Client: A tyrosine on a strand of this Cytophagales phage tail protein meets a phenylalanine from my minibinder.
The target is: MLEKVYQSKFAVINVDNSKFFASITWTENTTHLEDQVYRKEVLNWIEAMKKCQAKYVLDDARLFNMPIAPETQEWVAKVNSESGLESLERYAMLMPEDYISRLSASQNITEAAAQRVEEATVMVRQFDARDKAIIWLGVEVA
The starting binder is: NDDDDDDDDKDERKERELLKLEIPLQFLLSNQLLSKAIYAKFIEESKGKDKEELEEEFEKWLEESQEILEKYIKELEEVKNQ

Backbone model:
């Protein structure tokens, strides 16, 4: 059963320990989120995932509204990969509404990178619908 | 026997190097796609001088983000070709 283990102005974290499942739901207040506060939220998220030994993760960014600075992108990537999340199998990110349309309307300079990640083992994947993400994660959650 | 030990150590080191690059690359890609969509939304909703400033900020963001992504891709390919 899902249990809320953390709440801030910017994010809510729920865990189902029996299913090794963790989710974070970012709020619309992320419009006013500053980098140093964002980094603290990420550390709390990592701690929650470690605590429940999460295997299946849903990162609900549909209301997330702060472009992540390049420096912070790299910091987040390193902290996620180096923090001992050894149990992690699948990390689904729910993207804001119409993200595919918005990426198609802008020049996407990361398409070559997407191709190279496809050739590796895929652990992190983007979705435009919660049901699709849940199916890919293979868990039954409310 | 000595060849087996050397090959095993080399394979394990290569595997660790690949994981150290593949996982951050996947997170980098996801966060870049998210941020691109957010910038596109901000630019679409903005007008006049604010839109011009957002477009300039986005172009700088794109350049720096691409450099980081290309760095990880290059390192990954070098390890794969070892």
């Amino acid at each position: 059963m899902l249990e809320k283990v953390y709440q801030s102005k910017f994010a809510v974290i729920n865990v189902d320990n029996s299913k090794f499942f963790a989710s974070i739901t970012w709020t619309e207040n992320t419009t006013h989120l500053e980098d140093q506060v964002y980094r603290k939220e990420v550390l709390n998220w990592i701690e929650a995932m470690k605590k429940c030994q999460a295997k299946y993760v849903l990162d609900d960014a549909r209301l997330f509204n702060m472009p992540i600075a390049p420096e912070t992108q790299e910091w987040v990537a390193k902290v996620n990969s180096e923090s001992g999340l050894e149990s992690l199998e699948r990390y689904a990110m729910l993207m804001p509404e119409d993200y595919i349309s918005r990426l198609s309307a802008s020049q996407n300079i990361t398409e070559a990178a997407a191709q190279r990640v496809e050739e590796a083992t895929v652990m992190v994947r983007q979705f435009d619908a919660r049901d699709k993400a849940i199916i890919w994660l293979g868990v039954e959650v409310a | 026997n000595d060849d087996d030990d050397d090959d095993d150590d080399k394979d394990e080191r290569k595997e660790r190097e690949l994981l150290k690059l593949e996982i951050p690359l996947q997170f980098l890609l996801s966060n870049q796609l998210l941020s691109k969509a957010i910038y596109a939304k901000f630019i679409e909703e903005s007008k006049g001088k604010d839109k011009e400033e957002l477009e300039e900020e986005f172009e700088k963001w794109l350049e720096e983000s691409q450099e980081i992504l290309e760095k990880y891709i290059k390192e990954l390919e070098e390890v794969k070709n070892q």

Consultant: Every structure and binding outcome here is predicted rather than measured. Substituted residues belong to the binder, and the partners they touch belong to the target.

Client: In the first helix, Q26 hydrogen-bonds to the backbone of target T121, M123 and V124, and Y39 touches P67. Does Q26→W with Y39→W bind more tightly or more loosely?

Consultant: Neither, by prediction. W26 bonds to the V122 backbone and adds packing against A120, perhaps offsetting the lost bonds. W39 keeps P67.

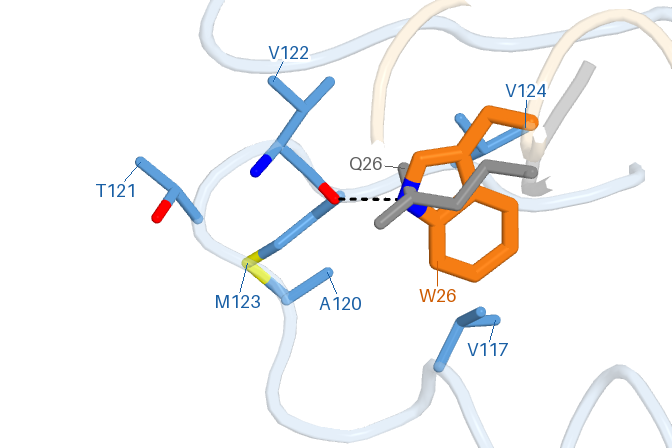
Q26→W, old side chain gray and new orange, with target V117 and A120 through V124 in blue. These views use one predicted model apiece and draw its polar contacts as dashes; the discussion ignores those that don't recur across predictions.

Client: L28 touches target Q73 and A77, while second-helix E77 forms a salt bridge with R116. Should L28→W with E77→W be avoided?

Consultant: Not necessarily; it is modelled as neutral. W28 lies against Q73 and E74, while W77 finds no steady partner, suggesting the bridge is dispensable.

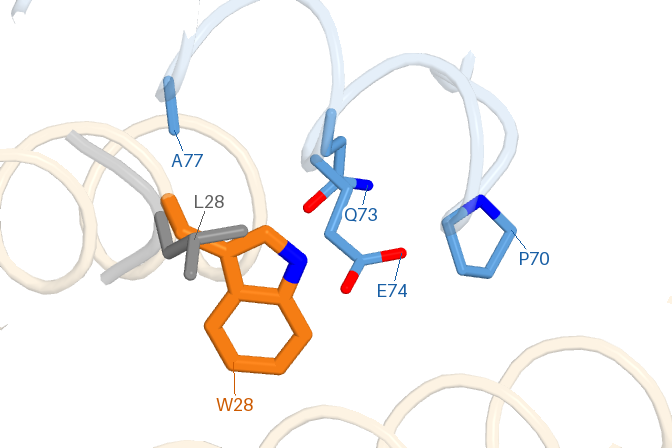
L28→W beside target Q73, E74 and A77.

Client: E64 rests on target P70, and S65 hydrogen-bonds to Q73. Is the E64→I, S65→W variant stronger or weaker?

Consultant: Weaker, in the prediction. Both keep their partners, but binder Q32 loses Q73 and binder W61 loses its bond to the target I68 backbone. The added bulk may disturb these neighbors.

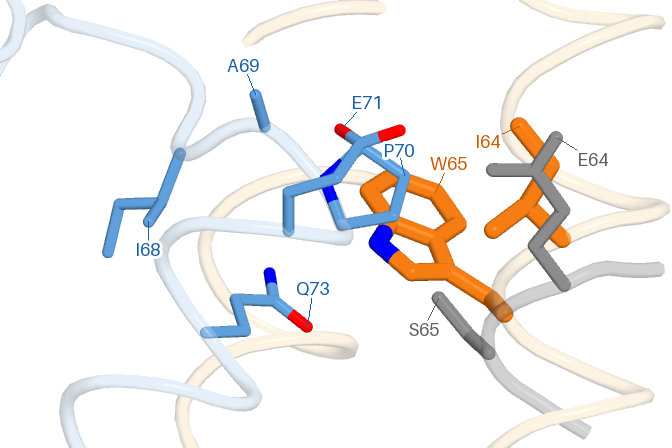
E64→I and S65→W near target I68, P70 and Q73.

Client: I23 touches target S81, and I73 touches A113. Which way would I23→A with I73→V move binding?

Consultant: Predicted binding stays put. Both smaller side chains lose steady contact, so those contacts probably contribute little.

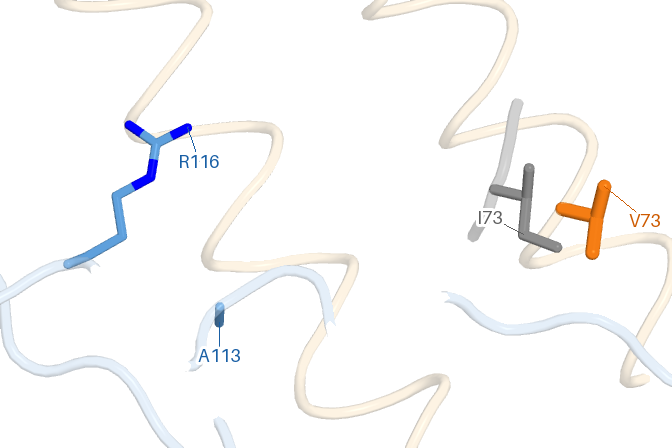
I73→V near target A113 and R116.

Client: A40 meets target R102, and L69 meets A113. Would you expect A40→Y with L69→Y to help?

Consultant: No, modelled engagement seems unaffected. Y40 keeps R102 and Y69 loses steady contact, so the rings apparently add little useful packing.

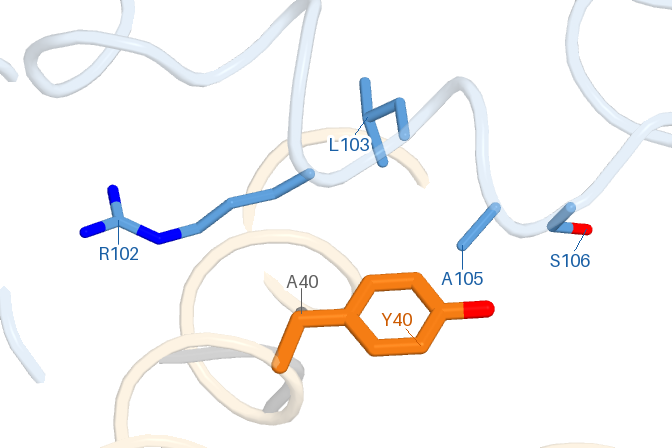
A40→Y near target R102 and L103.

Client: Does L69→V with E77→N, changing those A113 and R116 contacts, tighten or loosen binding?

Consultant: Neither; it is predicted to bind about as well. V69 only grazes A113, and N77 hydrogen-bonds to R116, plausibly standing in for the salt bridge.

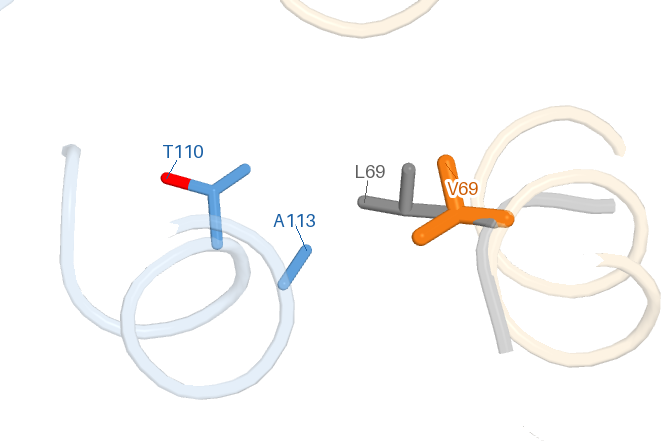
L69→V near target T110 and A113.

Client: K36 touches target L103 and bonds to T110, while A37 meets Y99. Should I avoid K36→A with A37→L?

Consultant: Not necessarily; the computed effect is neutral. A36 hardly reaches L103, but L37 adds P96, so loss and gain may cancel.

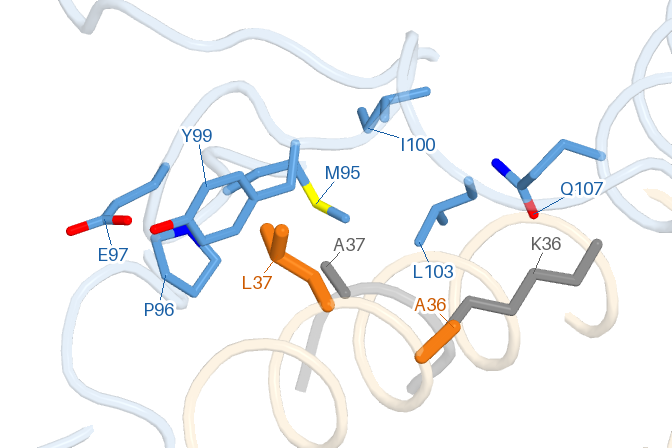
K36→A and A37→L with target P96, Y99 and L103.

Client: S30 touches target M93 and bonds to Q126, and L34 nestles among A61, F64, M95 and P96. Is S30→M with L34→M stronger or weaker?

Consultant: About on par, as modelled. M30 trades its hydrogen bond for packing against V124, while M34 keeps only F64 and M95. Nonpolar contact seems merely redistributed.

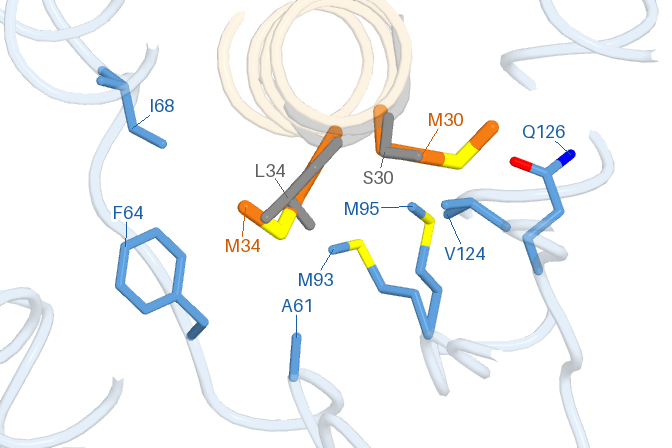
S30→M and L34→M among target F64, M93, M95 and V124.

Client: F27 sits against target A77, N80, Y91 and V124, and K71 pairs with E74. In what direction would F27→Y with K71→D move binding?

Consultant: Sharply downward in the prediction, with no reliable bound arrangement to read contacts from. The tyrosine might bury an unsatisfied hydroxyl, and the aspartate might repel E74, but neither is tested alone.

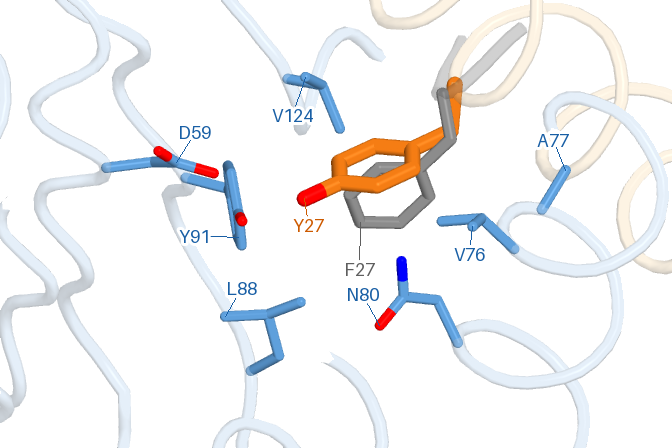
F27→Y laid onto the earlier design's pose, among target A77, N80, Y91 and V124.

Client: L33 touches target L103, next to L34 in its nonpolar patch. Should L33→Q with L34→I help?

Consultant: No, predicted engagement is much the same. Q33 still reaches L103, and I34 retains F64 and M95, which may be enough.

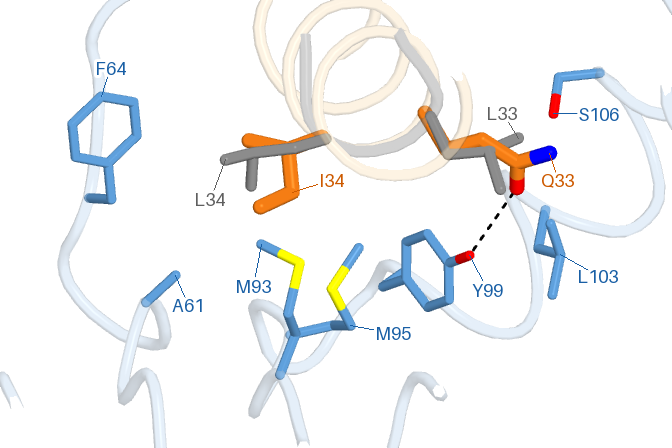
L33→Q and L34→I with target F64, M95 and L103.

Client: With I23 on target S81 and S30 on M93 and Q126, does I23→H plus S30→Y bind more tightly or loosely?

Consultant: Neither, computationally. H23 shifts to L85, and Y30 spreads over M93, M95, V124 and Q126. That packing may only repay the lost hydrogen bond.

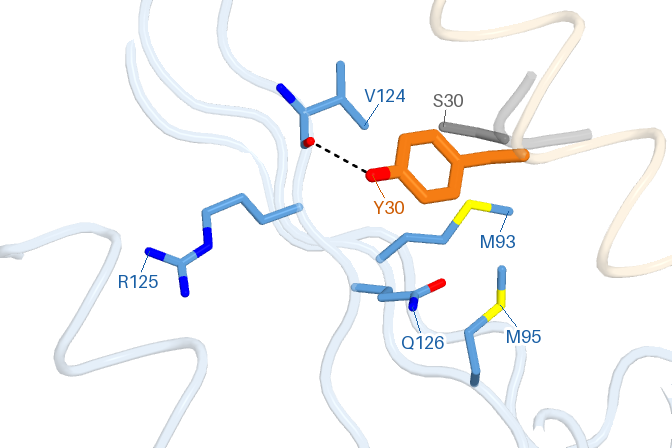
S30→Y against target M93, M95, V124 and Q126.

Client: Q32 hydrogen-bonds to target Q73, and K41 lies against R102. Should Q32→K with K41→R be avoided?

Consultant: Not necessarily; it is predicted to be neutral. K32 just brushes Q73, while R41 gains a possibly compensating salt bridge to D98.

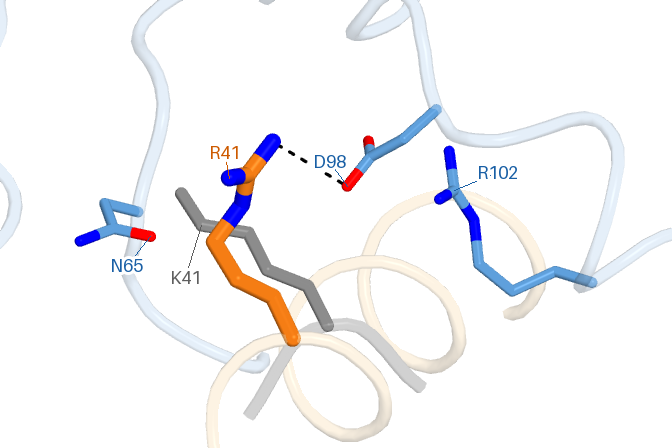
K41→R near target N65, D98 and R102.

Client: F42 covers target N65 and P67, and K71 bridges to E74. Is F42→I with K71→M stronger or weaker?

Consultant: Neither, in the model. I42 keeps only P67, and M71 scarcely meets E74, so that bridge also looks optional.

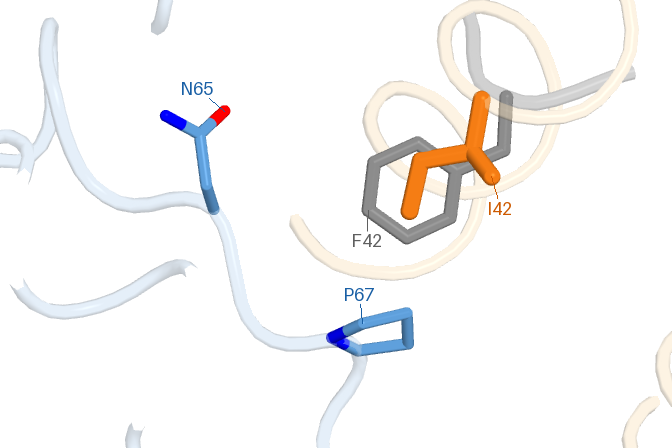
F42→I beside target N65 and P67.

Client: E22 touches target A120, and E77 pairs with R116. Where would E22→Q with E77→D move binding?

Consultant: Upward, by prediction, so this variant replaces the starting design as the running best. Q22 keeps A120 and hydrogen-bonds to the R116 backbone, while D77 preserves the salt bridge. An amide can donate a bond that glutamate cannot, which may help, though the credit belongs to the pair.

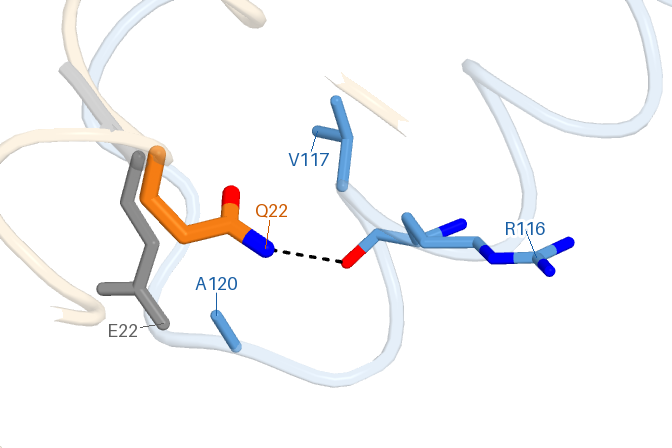
E22→Q beside target R116, V117 and A120.

Client: F27 occupies its site by target Y91, and L29 now touches A113 and A114. Would F27→I with L29→W help?

Consultant: No, computed engagement seems unchanged. I27 makes only glancing contact with N80, while W29 adds T110, possibly making up for the missing ring.

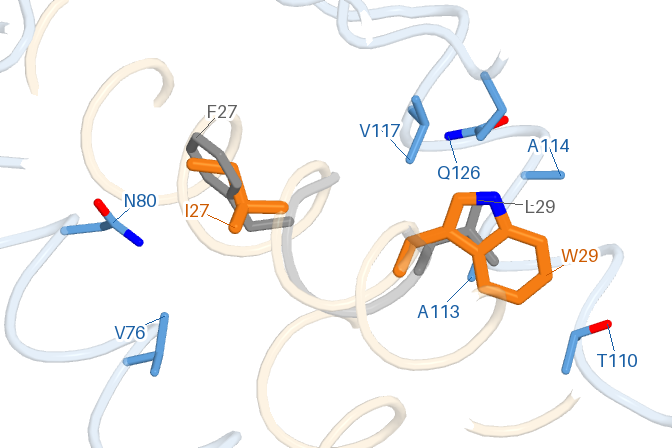
F27→I and L29→W with target N80, T110, A113 and A114.

Client: I38 lies along the target loop from F64 to P67. Does I38→K, with F27→V at the Y91 site, bind more tightly or loosely than the running best?

Consultant: More loosely, the prediction says. V27 touches only A77. K38 hydrogen-bonds to N65 and the F64 backbone, but binder Q26 loses its bonds to T121 and M123. Uncompensated loss of nonpolar packing may be responsible.

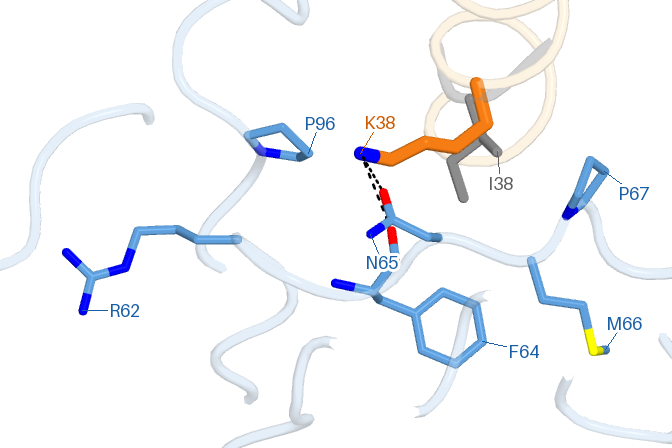
I38→K along target F64, N65, M66 and P67.

Client: P24 touches target A77, and N31 touches target I68. Should P24→E with N31→L be avoided?

Consultant: No, it boosts predicted binding, and both join the running best. E24 forms a salt bridge with K78 and a hydrogen bond with S81, despite nearby E82, which binder K20 now pairs with. L31 reaches I68, Q73 and V76. Better charge pairing, broader nonpolar packing or both could explain the gain.

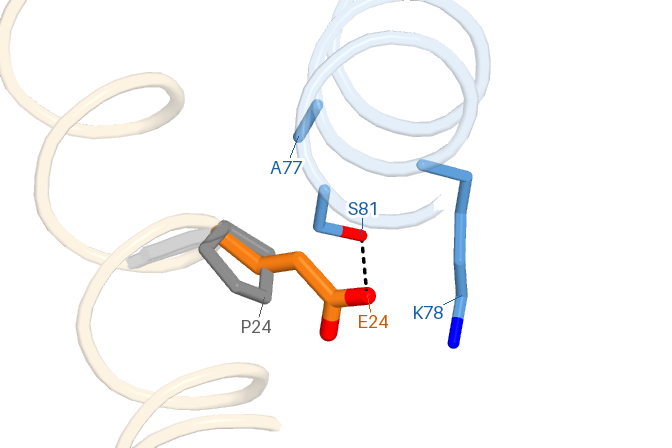
P24→E beside target A77, K78 and S81.

Client: L33 now touches target L103 and Q126, while K41 bonds to N65 and meets R102. Is L33→D with K41→R stronger or weaker?

Consultant: Predicted to be on par with the running best. Both keep their partners, and D33 adds a hydrogen bond to Q126, perhaps offset by binder Q22 losing its bond to R116.

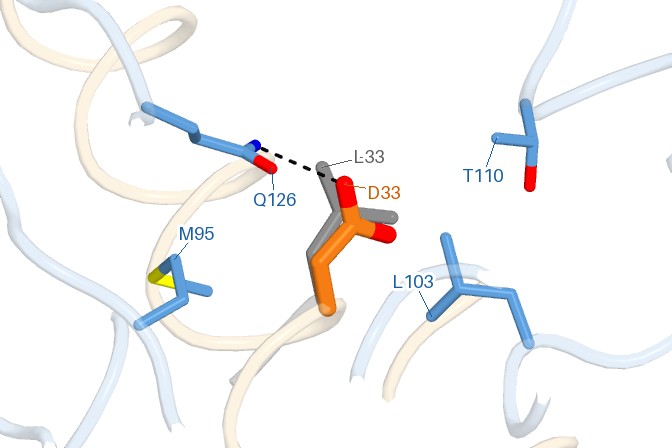
L33→D near target L103 and Q126.

Client: L28 rests on target Q73 and A77, and E44 bridges to R102. Which way would L28→Y with E44→N move binding?

Consultant: It stays put in the model. Y28 bonds to Q73 and touches E74, while N44 all but loses R102, plausibly an even trade.

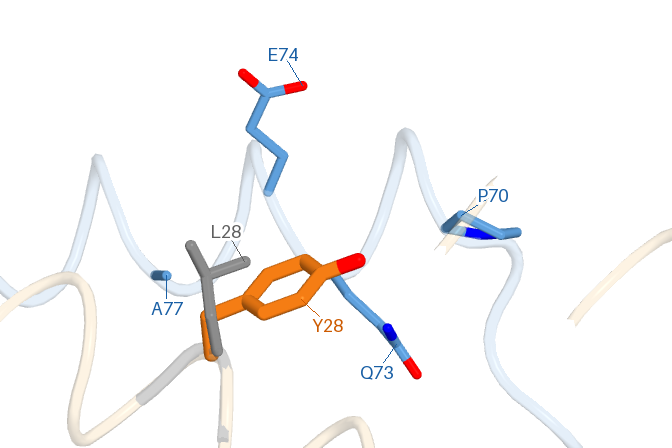
L28→Y beside target Q73, E74 and A77.

Client: Which design is best overall?

Consultant: The predictions favor the one carrying E22→Q, P24→E, N31→L and E77→D, whose interface is confidently modelled: NDDDDDDDDKDERKERELLKLQIELQFLLSLQLLSKAIYAKFIEESKGKDKEELEEEFEKWLEESQEILEKYIKELDEVKNQ

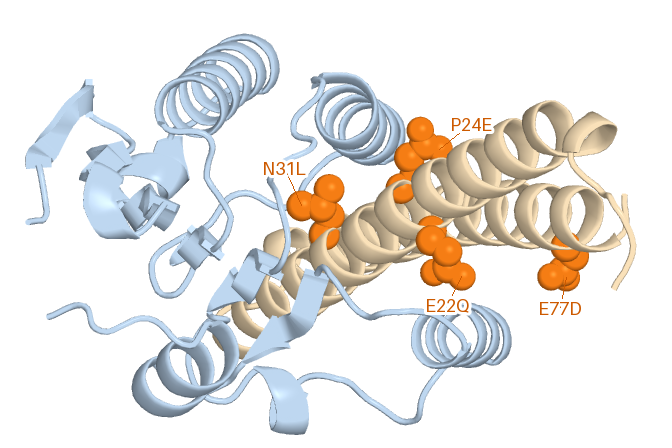
The final complex, target pale blue and binder pale orange, with side chains that differ from the start as orange spheres.

Client: What does this target want from a binder?

Consultant: The predictions favor a first helix with a nonpolar core: F27 against target Y91, L31 by V76, L34 on F64 and M95, and I38 along the loop. Around it they favor polar partners, with Q22 and Q26 bonding to target backbone, E24 facing K78, and second-helix D77 facing R116. The gains come from paired substitutions, so individual credit remains uncertain.

Binder positions 30, 33 and 69 tolerate varied side chains, and extra bulk brings no clear predicted benefit. The combinations to avoid are E64→I with S65→W, F27→V with I38→K and, above all, F27→Y with K71→D.